# Mutating a nanobody against an SDR family oxidoreductase

The target was an SDR family NAD(P)-dependent oxidoreductase from an Anaerolineales bacterium.

Target sequence: MINRKHLQGKVVVLISSGQAGSELAVFMAQQGADVALAYERDWRQTAVKTKQQVQALGQRCLLIGTATIDPDITNQIIEYAITIFGKMDAFIDLRVAD

Starting nanobody sequence: QVQLQESGGGLVQPGGSLRLSCAASGDISNFYIYGWYRQSPGKQRELVATIITGVDTDHVYSVKGRFTISRENAKNAWYLQMNSLKPEDTGVYYCHAKRSGRTESWGQGTQVTVSS

Structure prediction before any mutation:
Amino acid sequence: MINRKHLQGKVVVLISSGQAGSELAVFMAQQGADVALAYERDWRQTAVKTKQQVQALGQRCLLIGTATIDPDITNQIIEYAITIFGKMDAFIDLRVAD
Amino acid sequence: QVQLQESGGGLVQPGGSLRLSCAASGDISNFYIYGWYRQSPGKQRELVATIITGVDTDHVYSVKGRFTISRENAKNAWYLQMNSLKPEDTGVYYCHAKRSGRTESWGQGTQVTVSS
Repeated sequence: MINRKHLQGKVVVLISSGQAGSELAVFMAQQGADVALAYERDWRQTAVKTKQQVQALGQRCLLIGTATIDPDITNQIIEYAITIFGKMDAFIDLRVAD
Repeated sequence: QVQLQESGGGLVQPGGSLRLSCAASGDISNFYIYGWYRQSPGKQRELVATIITGVDTDHVYSVKGRFTISRENAKNAWYLQMNSLKPEDTGVYYCHAKRSGRTESWGQGTQVTVSS
């Protein structure tokens, strides 16, 4: 039985400030998605490891690190992902509520 | 009104290098994505490299490791360094800029020909 990739050809933009975003990015890449991962600067090492994992699965991973993420920055990140990948199929913001 | 002008194209032999420049005229203060695209005969225009500003530091992306985009804030200019050029890199290269509201500007294009 050939495994099906449920997200083959899909592009997902993730906003993350922690481990849950890393895990979701890898999961979606396992399903065939390319991933844009925006992260707050304190999580840089986790983001870099996540990119390596996504690339090892054969998928593209764009990292965008920033000190803070607000609605204007979020819109710019989305536009950049669309510029690079040609589309965005899903946007998921996993930041913890204050 | 913003106008973009490419320069630096030309004929180069395989393995050679070329540096393309894009100069912007007008107010680009609200632009945040800058890039380079190319179009070979019979093909669709494709992204080569792009840079985003306005997220605490500039982030760059290049489709091929042989190509590097850079931006010079003080000169309203951005560049494409192309190394180890191959015949398949032949095409018309366009500079590109994008601002809020999805408004974008394109240059007229400059020919790059990689041939012995």

Every structure and effect described here was predicted by computer rather than measured.

## p.Thr57Lys

In the predictions, p.Thr57Lys (numbered sequentially along the chain) appeared to boost binding. Threonine at this CDR2 position had no stable contact, and lysine only grazed target Gly65. Nearby, binder Asp56 gained a backbone-to-backbone hydrogen bond with that glycine, while binder Val55 and His59 settled against target Ile64 and Leu62, respectively. This closer fit to the target strand may have outweighed a lost hydrogen bond between binder Thr50 and target Tyr80. The mutant became the parent.

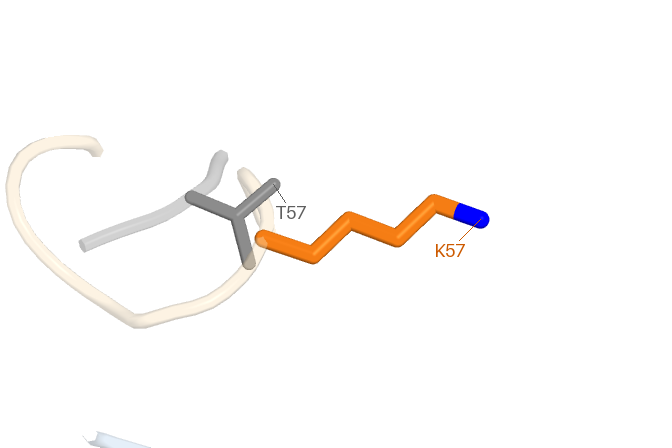
The p.Thr57Lys site, with the old side chain gray and the new one orange; target residues, blue in close-ups, were too distant to draw. In every panel, a dashed line is a polar contact in that particular model; a bond that most other predictions lack is treated as absent in the text.

## p.Val55Tyr

When p.Val55Tyr was introduced into the parent, predicted binding was greatly weakened. This CDR2 side chain left target Ile64 for Thr66, Ala67 and Ile73. Binder Asp56 lost its backbone bond to target Gly65 and its packing on target Thr66, and binder Lys57 approached the like charge of target Arg44. The bulky ring probably disturbed the loop's fit, and valine was kept.

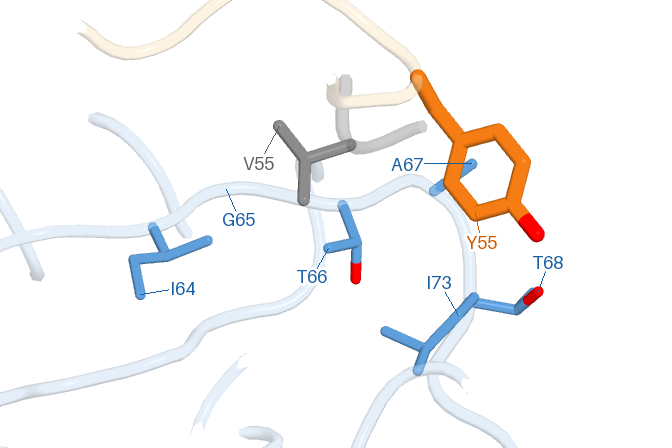
The p.Val55Tyr site with target Ile64, Thr66, Ala67 and Ile73.

## p.Tyr32Pro, p.Ile33Phe and p.Lys98Gly

In the presence of p.Tyr32Pro, p.Ile33Phe and p.Lys98Gly, modelled binding appeared sharply diminished. In the parent, CDR1 Tyr32 contacted target Gln76 and Glu79, CDR1 Ile33 lay against target Glu79 and Tyr80, and CDR3 Lys98 formed a salt bridge with that glutamate. The mutant could not be placed reliably and was dropped. Changing all these partners of target Glu79 was a plausible cause, but no single mutation could be blamed.

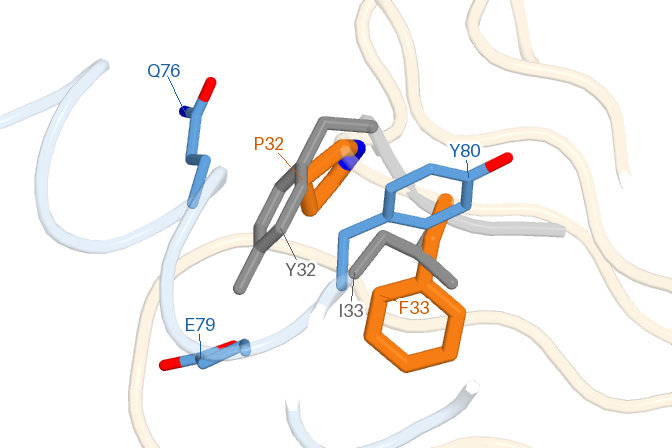
The p.Ile33Phe and p.Tyr32Pro mutations laid onto the parent's pose, with target Gln76, Glu79 and Tyr80.

## p.Gly101Ser

Here p.Gly101Ser lowered predicted binding. Neither residue at this CDR3 position held a lasting contact, so the effect was presumably indirect. Contacts shifted in CDR2, where some formed but those gained with Lys57 disappeared. The parent was retained.

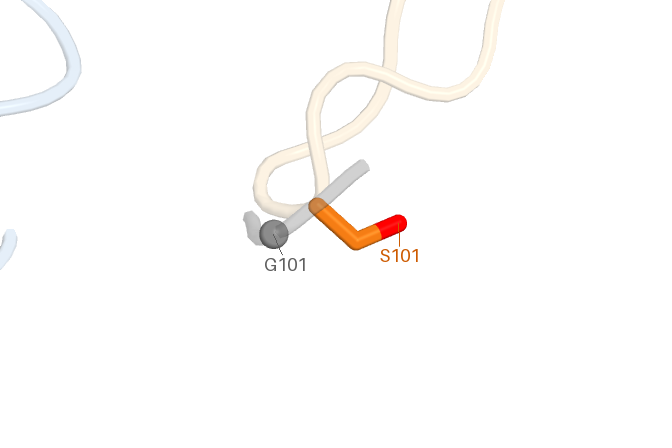
The p.Gly101Ser site, with no target residue near enough to draw.

## p.His59Phe

According to the model, p.His59Phe severely compromised binding. The CDR2 histidine had packed against target Leu62 and Tyr80 and hydrogen-bonded to that tyrosine through both backbone and side chain. Phenylalanine kept the backbone bond but lay against target Ile64 and Gly65. Its ring lacks histidine's hydrogen-bonding nitrogens, which likely explained the loss. Histidine stayed.

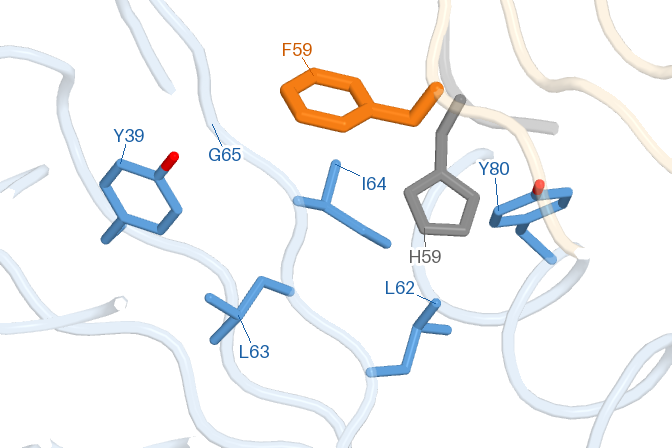
The p.His59Phe site with target Leu62, Ile64, Gly65 and Tyr80.

## p.Gly101Thr

When the parent received p.Gly101Thr, computed binding was weakened. Like glycine, threonine made no persistent contact from this CDR3 position. As with serine, binder Asp56 lost its backbone bond to target Gly65 and binder His59 left target Leu62. Glycine's backbone flexibility may have suited this parent, which was kept.

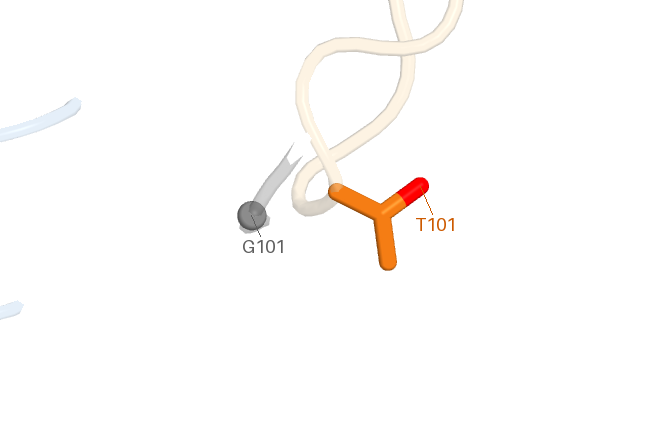
The p.Gly101Thr site, with no target residue within drawing range.

## p.Phe31Tyr, p.Ile52Leu and p.Gly101Ser

With p.Phe31Tyr, p.Ile52Leu and p.Gly101Ser present, predicted binding appeared enhanced. Positions 31 in CDR1 and 101 in CDR3 had no stable contacts before or after. In CDR2, Ile52 had touched target Gln76, Ile77 and Tyr80, whereas leucine touched only the tyrosine. Among other shifts, binder Thr50 regained its backbone bond to target Tyr80 and binder Val55 reached target Gln76. Since Ser101 alone had been unfavorable, one or both of its companions apparently compensated. All three entered the new parent.

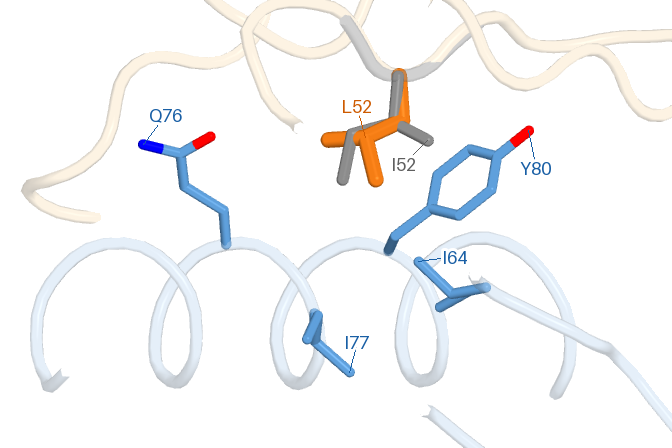
The p.Ile52Leu site with target Ile64, Gln76, Ile77 and Tyr80.

## p.Lys98Glu

Here p.Lys98Glu lowered modelled binding steeply. The CDR3 lysine had formed a salt bridge with target Glu79 and a hydrogen bond with target Thr83. The mutant gave no trustworthy pose and was discarded. Reversing the charge probably turned attraction to the target's glutamate into repulsion.

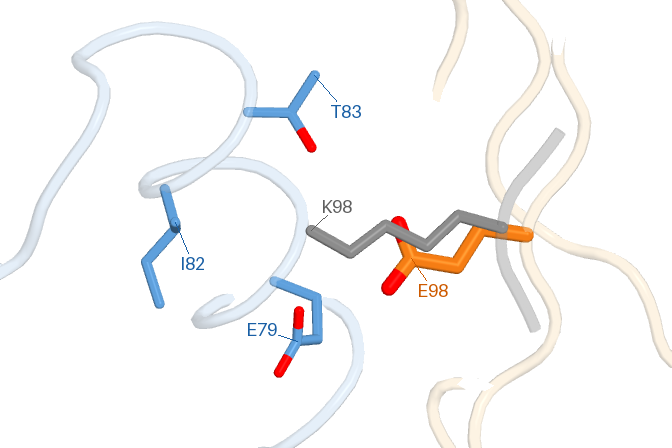
The p.Lys98Glu site with target Glu79, Ile82 and Thr83.

## p.Ile33Phe, p.Ile51Asp and p.Arg102Lys

In the calculations, p.Ile33Phe, p.Ile51Asp and p.Arg102Lys together appeared to compromise binding badly. CDR1 Ile33 had rested on target Glu79 and Tyr80, CDR2 Ile51 had only brushed that tyrosine, and CDR3 Arg102 had no consistent partner. No dependable complex emerged. Crowding at position 33 or a charge at the formerly hydrophobic position 51 could have been responsible, but the effects were not separated. The parent stood.

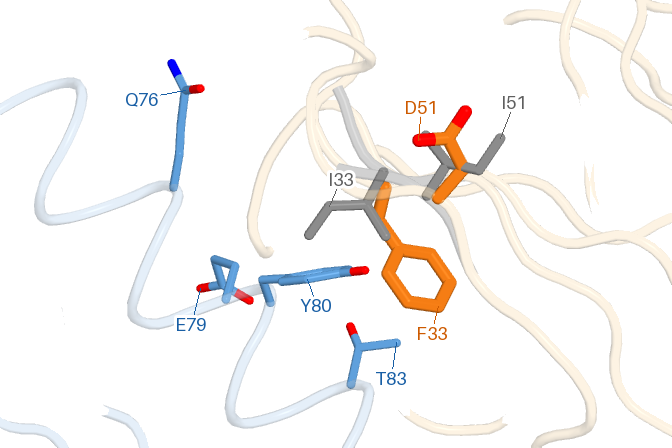
The p.Ile33Phe and p.Ile51Asp mutations laid onto the parent's pose, with target Gln76, Glu79, Tyr80 and Thr83.

## p.Thr103Ile

When p.Thr103Ile was introduced, predicted binding was left essentially unchanged. Neither side chain at this CDR3 position engaged the target, so the added hydrophobic surface apparently had nothing to meet. The mutation was not carried forward.

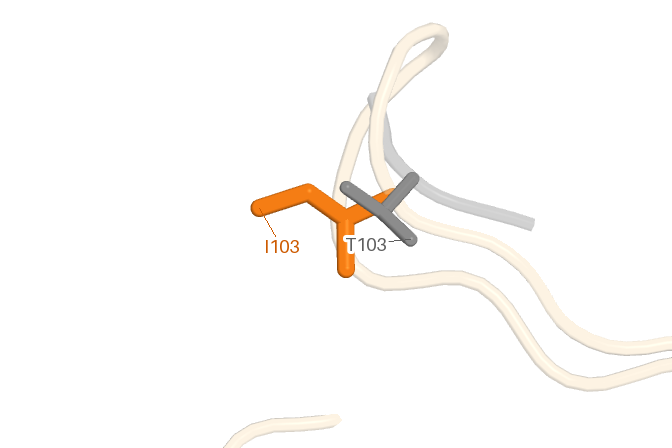
The p.Thr103Ile site, with no target residue close enough to show.

## p.Ile33Leu

In the presence of p.Ile33Leu, computed binding appeared largely unaffected. Leucine preserved this CDR1 position's packing against target Glu79 and Tyr80, although some neighboring contacts shifted. The site seemed to accept an aliphatic side chain of the same size with different branching. The parent kept isoleucine.

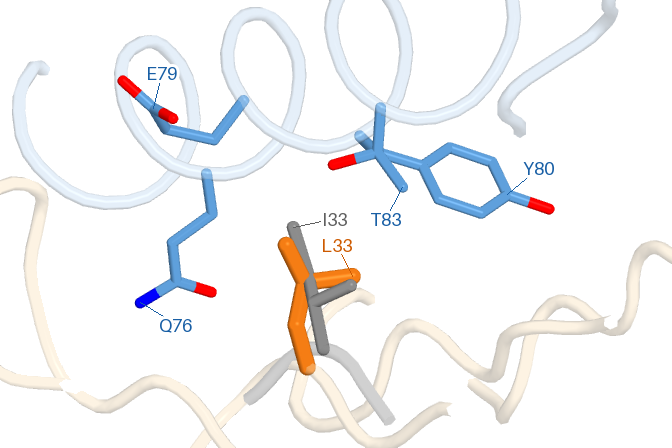
The p.Ile33Leu site with target Gln76, Glu79, Tyr80 and Thr83.

## p.Tyr32Ile, p.Asp56Asn and p.Lys98Arg

Here p.Tyr32Ile, p.Asp56Asn and p.Lys98Arg greatly lowered predicted binding. CDR1 Ile32 still met target Gln76, and CDR3 Arg98 preserved the bonds to target Glu79 and Thr83. In CDR2, however, Asn56 lost aspartate's salt bridge to target Arg41 and its packing on target Thr66, merely skimming target Ala67. That made the lost negative charge the leading suspect, though it was not tested alone. The mutant was dropped.

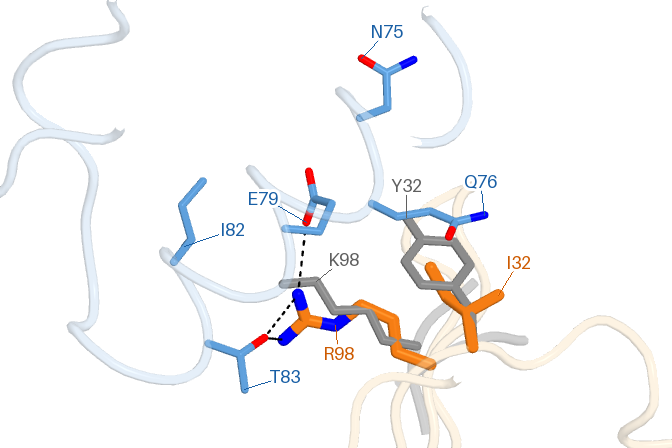
The p.Lys98Arg and p.Tyr32Ile sites with target Gln76, Glu79 and Thr83.

## p.Lys98His

In the model, p.Lys98His appeared to be about neutral. This CDR3 position gave up its salt bridge with target Glu79 and its bond to target Thr83, but histidine still packed against the glutamate and hydrogen-bonded to it. A hydrogen-bond donor therefore seemed able to stand in for the salt bridge. Lysine remained in the parent.

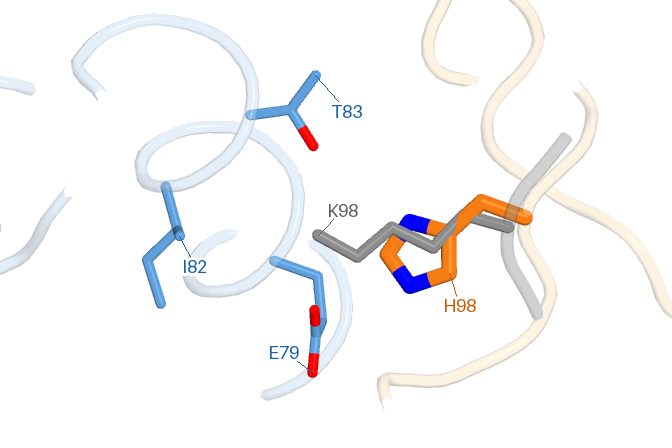
The p.Lys98His site with target Glu79, Ile82 and Thr83.

## p.Leu52Ile

When p.Leu52Ile was put into the parent, predicted binding was drastically weakened. The CDR2 leucine had leaned on target Tyr80, and the mutant could not be positioned with confidence. Yet isoleucine had packed against the target in earlier designs, so the preference apparently depended on the surrounding sequence, which now included Tyr31 and Ser101. The contacts did not explain why. Leucine was kept.

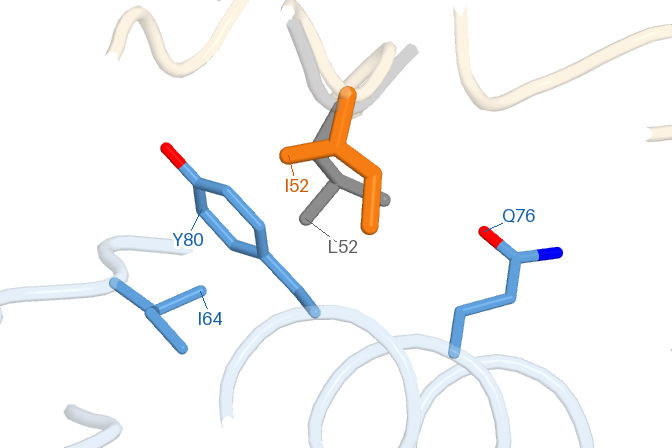
The p.Leu52Ile site with target Ile64, Gln76 and Tyr80.

## p.Tyr32Leu, p.Thr50Asp and p.Leu52Ile

With p.Tyr32Leu, p.Thr50Asp and p.Leu52Ile present, modelled binding appeared much diminished. CDR1 Tyr32 had touched target Gln76, while CDR2 Thr50 had nestled against target Tyr80, Thr83 and Ile84. The mutant's placement was uncertain. A carboxylate would be costly to bury on that largely nonpolar patch, but p.Leu52Ile alone had already caused a large predicted loss, so the other mutations could not be judged. None was kept.

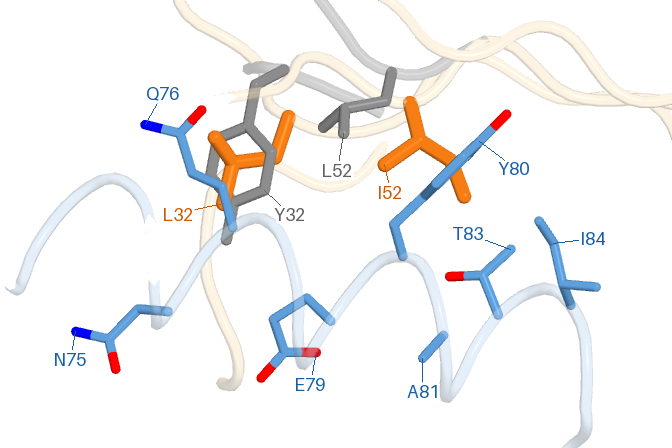
The p.Leu52Ile and p.Tyr32Leu mutations laid onto the parent's pose, with target Gln76, Glu79, Tyr80, Thr83 and Ile84.

## p.Gly54Phe

Here p.Gly54Phe lowered computed binding. The CDR2 glycine had lightly touched target Ile73 and Gln76, whereas phenylalanine spread across those residues and target Ile64, Thr66 and Ile77. Binder Val55 lost its own contacts with target Ile73 and Gln76. Displacing a neighbor or restricting the loop may have cost more than the new packing supplied, and glycine stayed.

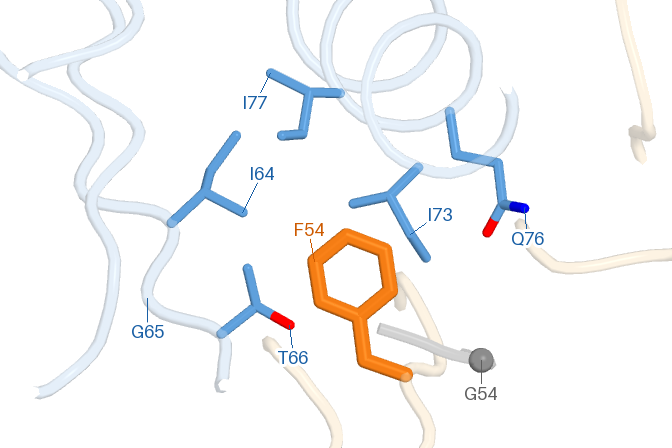
The p.Gly54Phe site with target Ile64, Thr66, Ile73, Gln76 and Ile77.

## p.Ile33Ala

In the predictions, p.Ile33Ala appeared to compromise binding severely. The CDR1 isoleucine had covered target Glu79 and Tyr80, and no reliable pose was found with alanine. Given that leucine had been tolerated, a lone methyl group was probably too small to fill this space. The parent was unchanged.

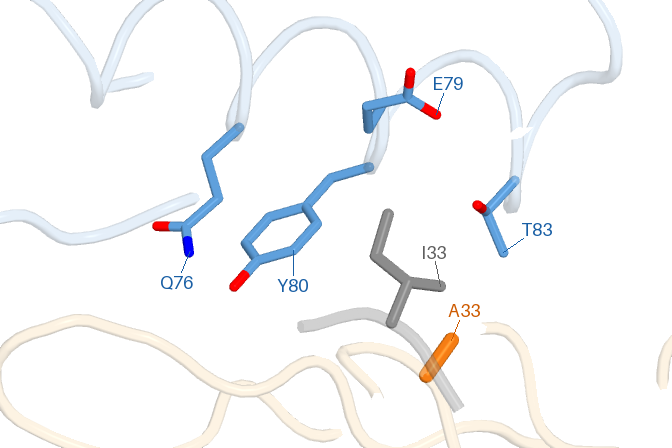
The p.Ile33Ala site with target Gln76, Glu79, Tyr80 and Thr83.

## p.Asp58Pro

When p.Asp58Pro was introduced into the parent, predicted binding was improved. Neither residue at this CDR2 position made a stable contact. However, binder Asp56 gained hydrogen bonds to target Thr66 and Ala67, and binder Leu52 reached target Gln76, while binder Thr50 and Val55 gave up some contacts. Proline restricts the backbone and may have held the loop in a shape suited to the target strand. This mutant became the parent.

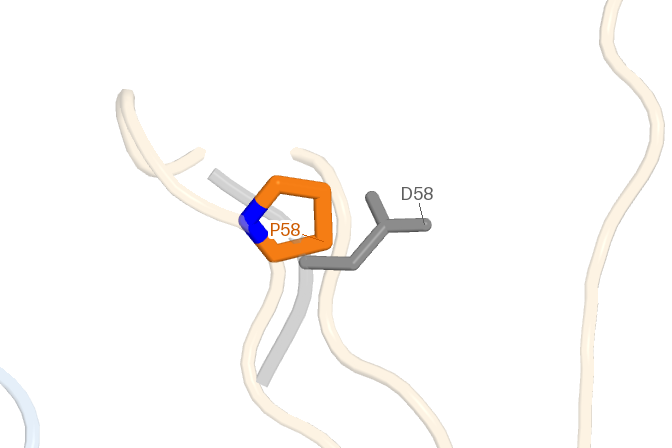
The p.Asp58Pro site, with no target residue near enough to appear.

## p.Asp56Leu

In the presence of p.Asp56Leu, modelled binding appeared strongly diminished. Leucine at this CDR2 position still touched target Thr66 and made a backbone bond with target Gly65. It lost the salt bridge to target Arg41, however, along with the hydrogen bonds to target Thr66 and Ala67. As in the mutant containing Asn56, the missing carboxylate was the likely cause. Aspartate was retained.

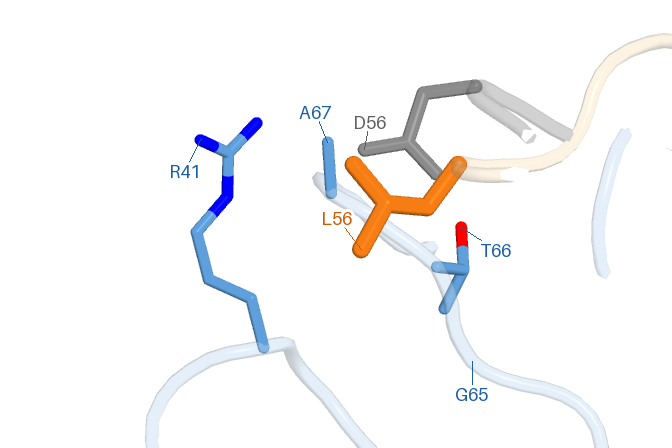
The p.Asp56Leu site with target Arg41, Gly65, Thr66 and Ala67.

## The final design

The best design carried p.Phe31Tyr, p.Ile52Leu, p.Thr57Lys, p.Asp58Pro and p.Gly101Ser. It had a confidently modelled interface and was predicted to bind far better than the starting nanobody.

Final sequence: QVQLQESGGGLVQPGGSLRLSCAASGDISNYYIYGWYRQSPGKQRELVATILTGVDKPHVYSVKGRFTISRENAKNAWYLQMNSLKPEDTGVYYCHAKRSSRTESWGQGTQVTVSS

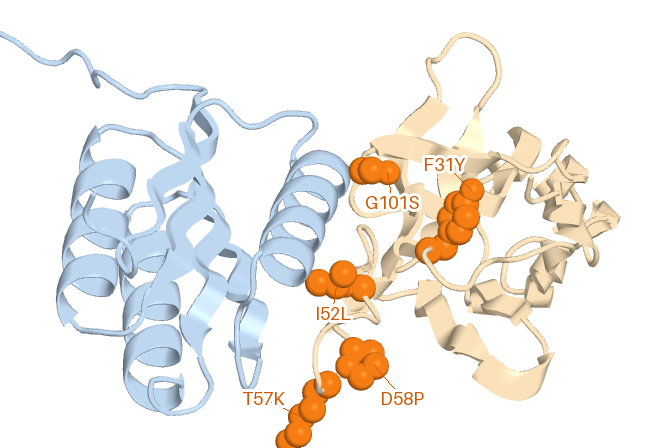
The final complex, with the target pale blue, the binder pale orange and side chains that differ from the start as orange spheres.

## What this target wanted from a binder

Along the target helix bearing Gln76, Glu79, Tyr80, Thr83 and Ile84, the predictions favored medium-sized aliphatic side chains: isoleucine or leucine at binder position 33 and, in the later sequence background, leucine at 52. Binder Tyr32, Leu47, Thr50, Tyr61 and Ser100 completed the packing. Target Glu79 was best met by a positive or hydrogen-bonding residue at binder position 98, lysine or histidine, and binder Arg102 added a salt bridge in the final model.

Beside the target strand and loops, the predictions favored aspartate at binder position 56, paired with target Arg41, and histidine at 59, linking the strand to target Tyr80. Binder Lys57 and Pro58 seemed to help by positioning these neighbors.

The predictions disfavored a negative charge at binder position 98, alanine at 33, loss of the carboxylate at 56, phenylalanine at 59 and large aromatic rings at 54 or 55, even when those rings touched more of the target.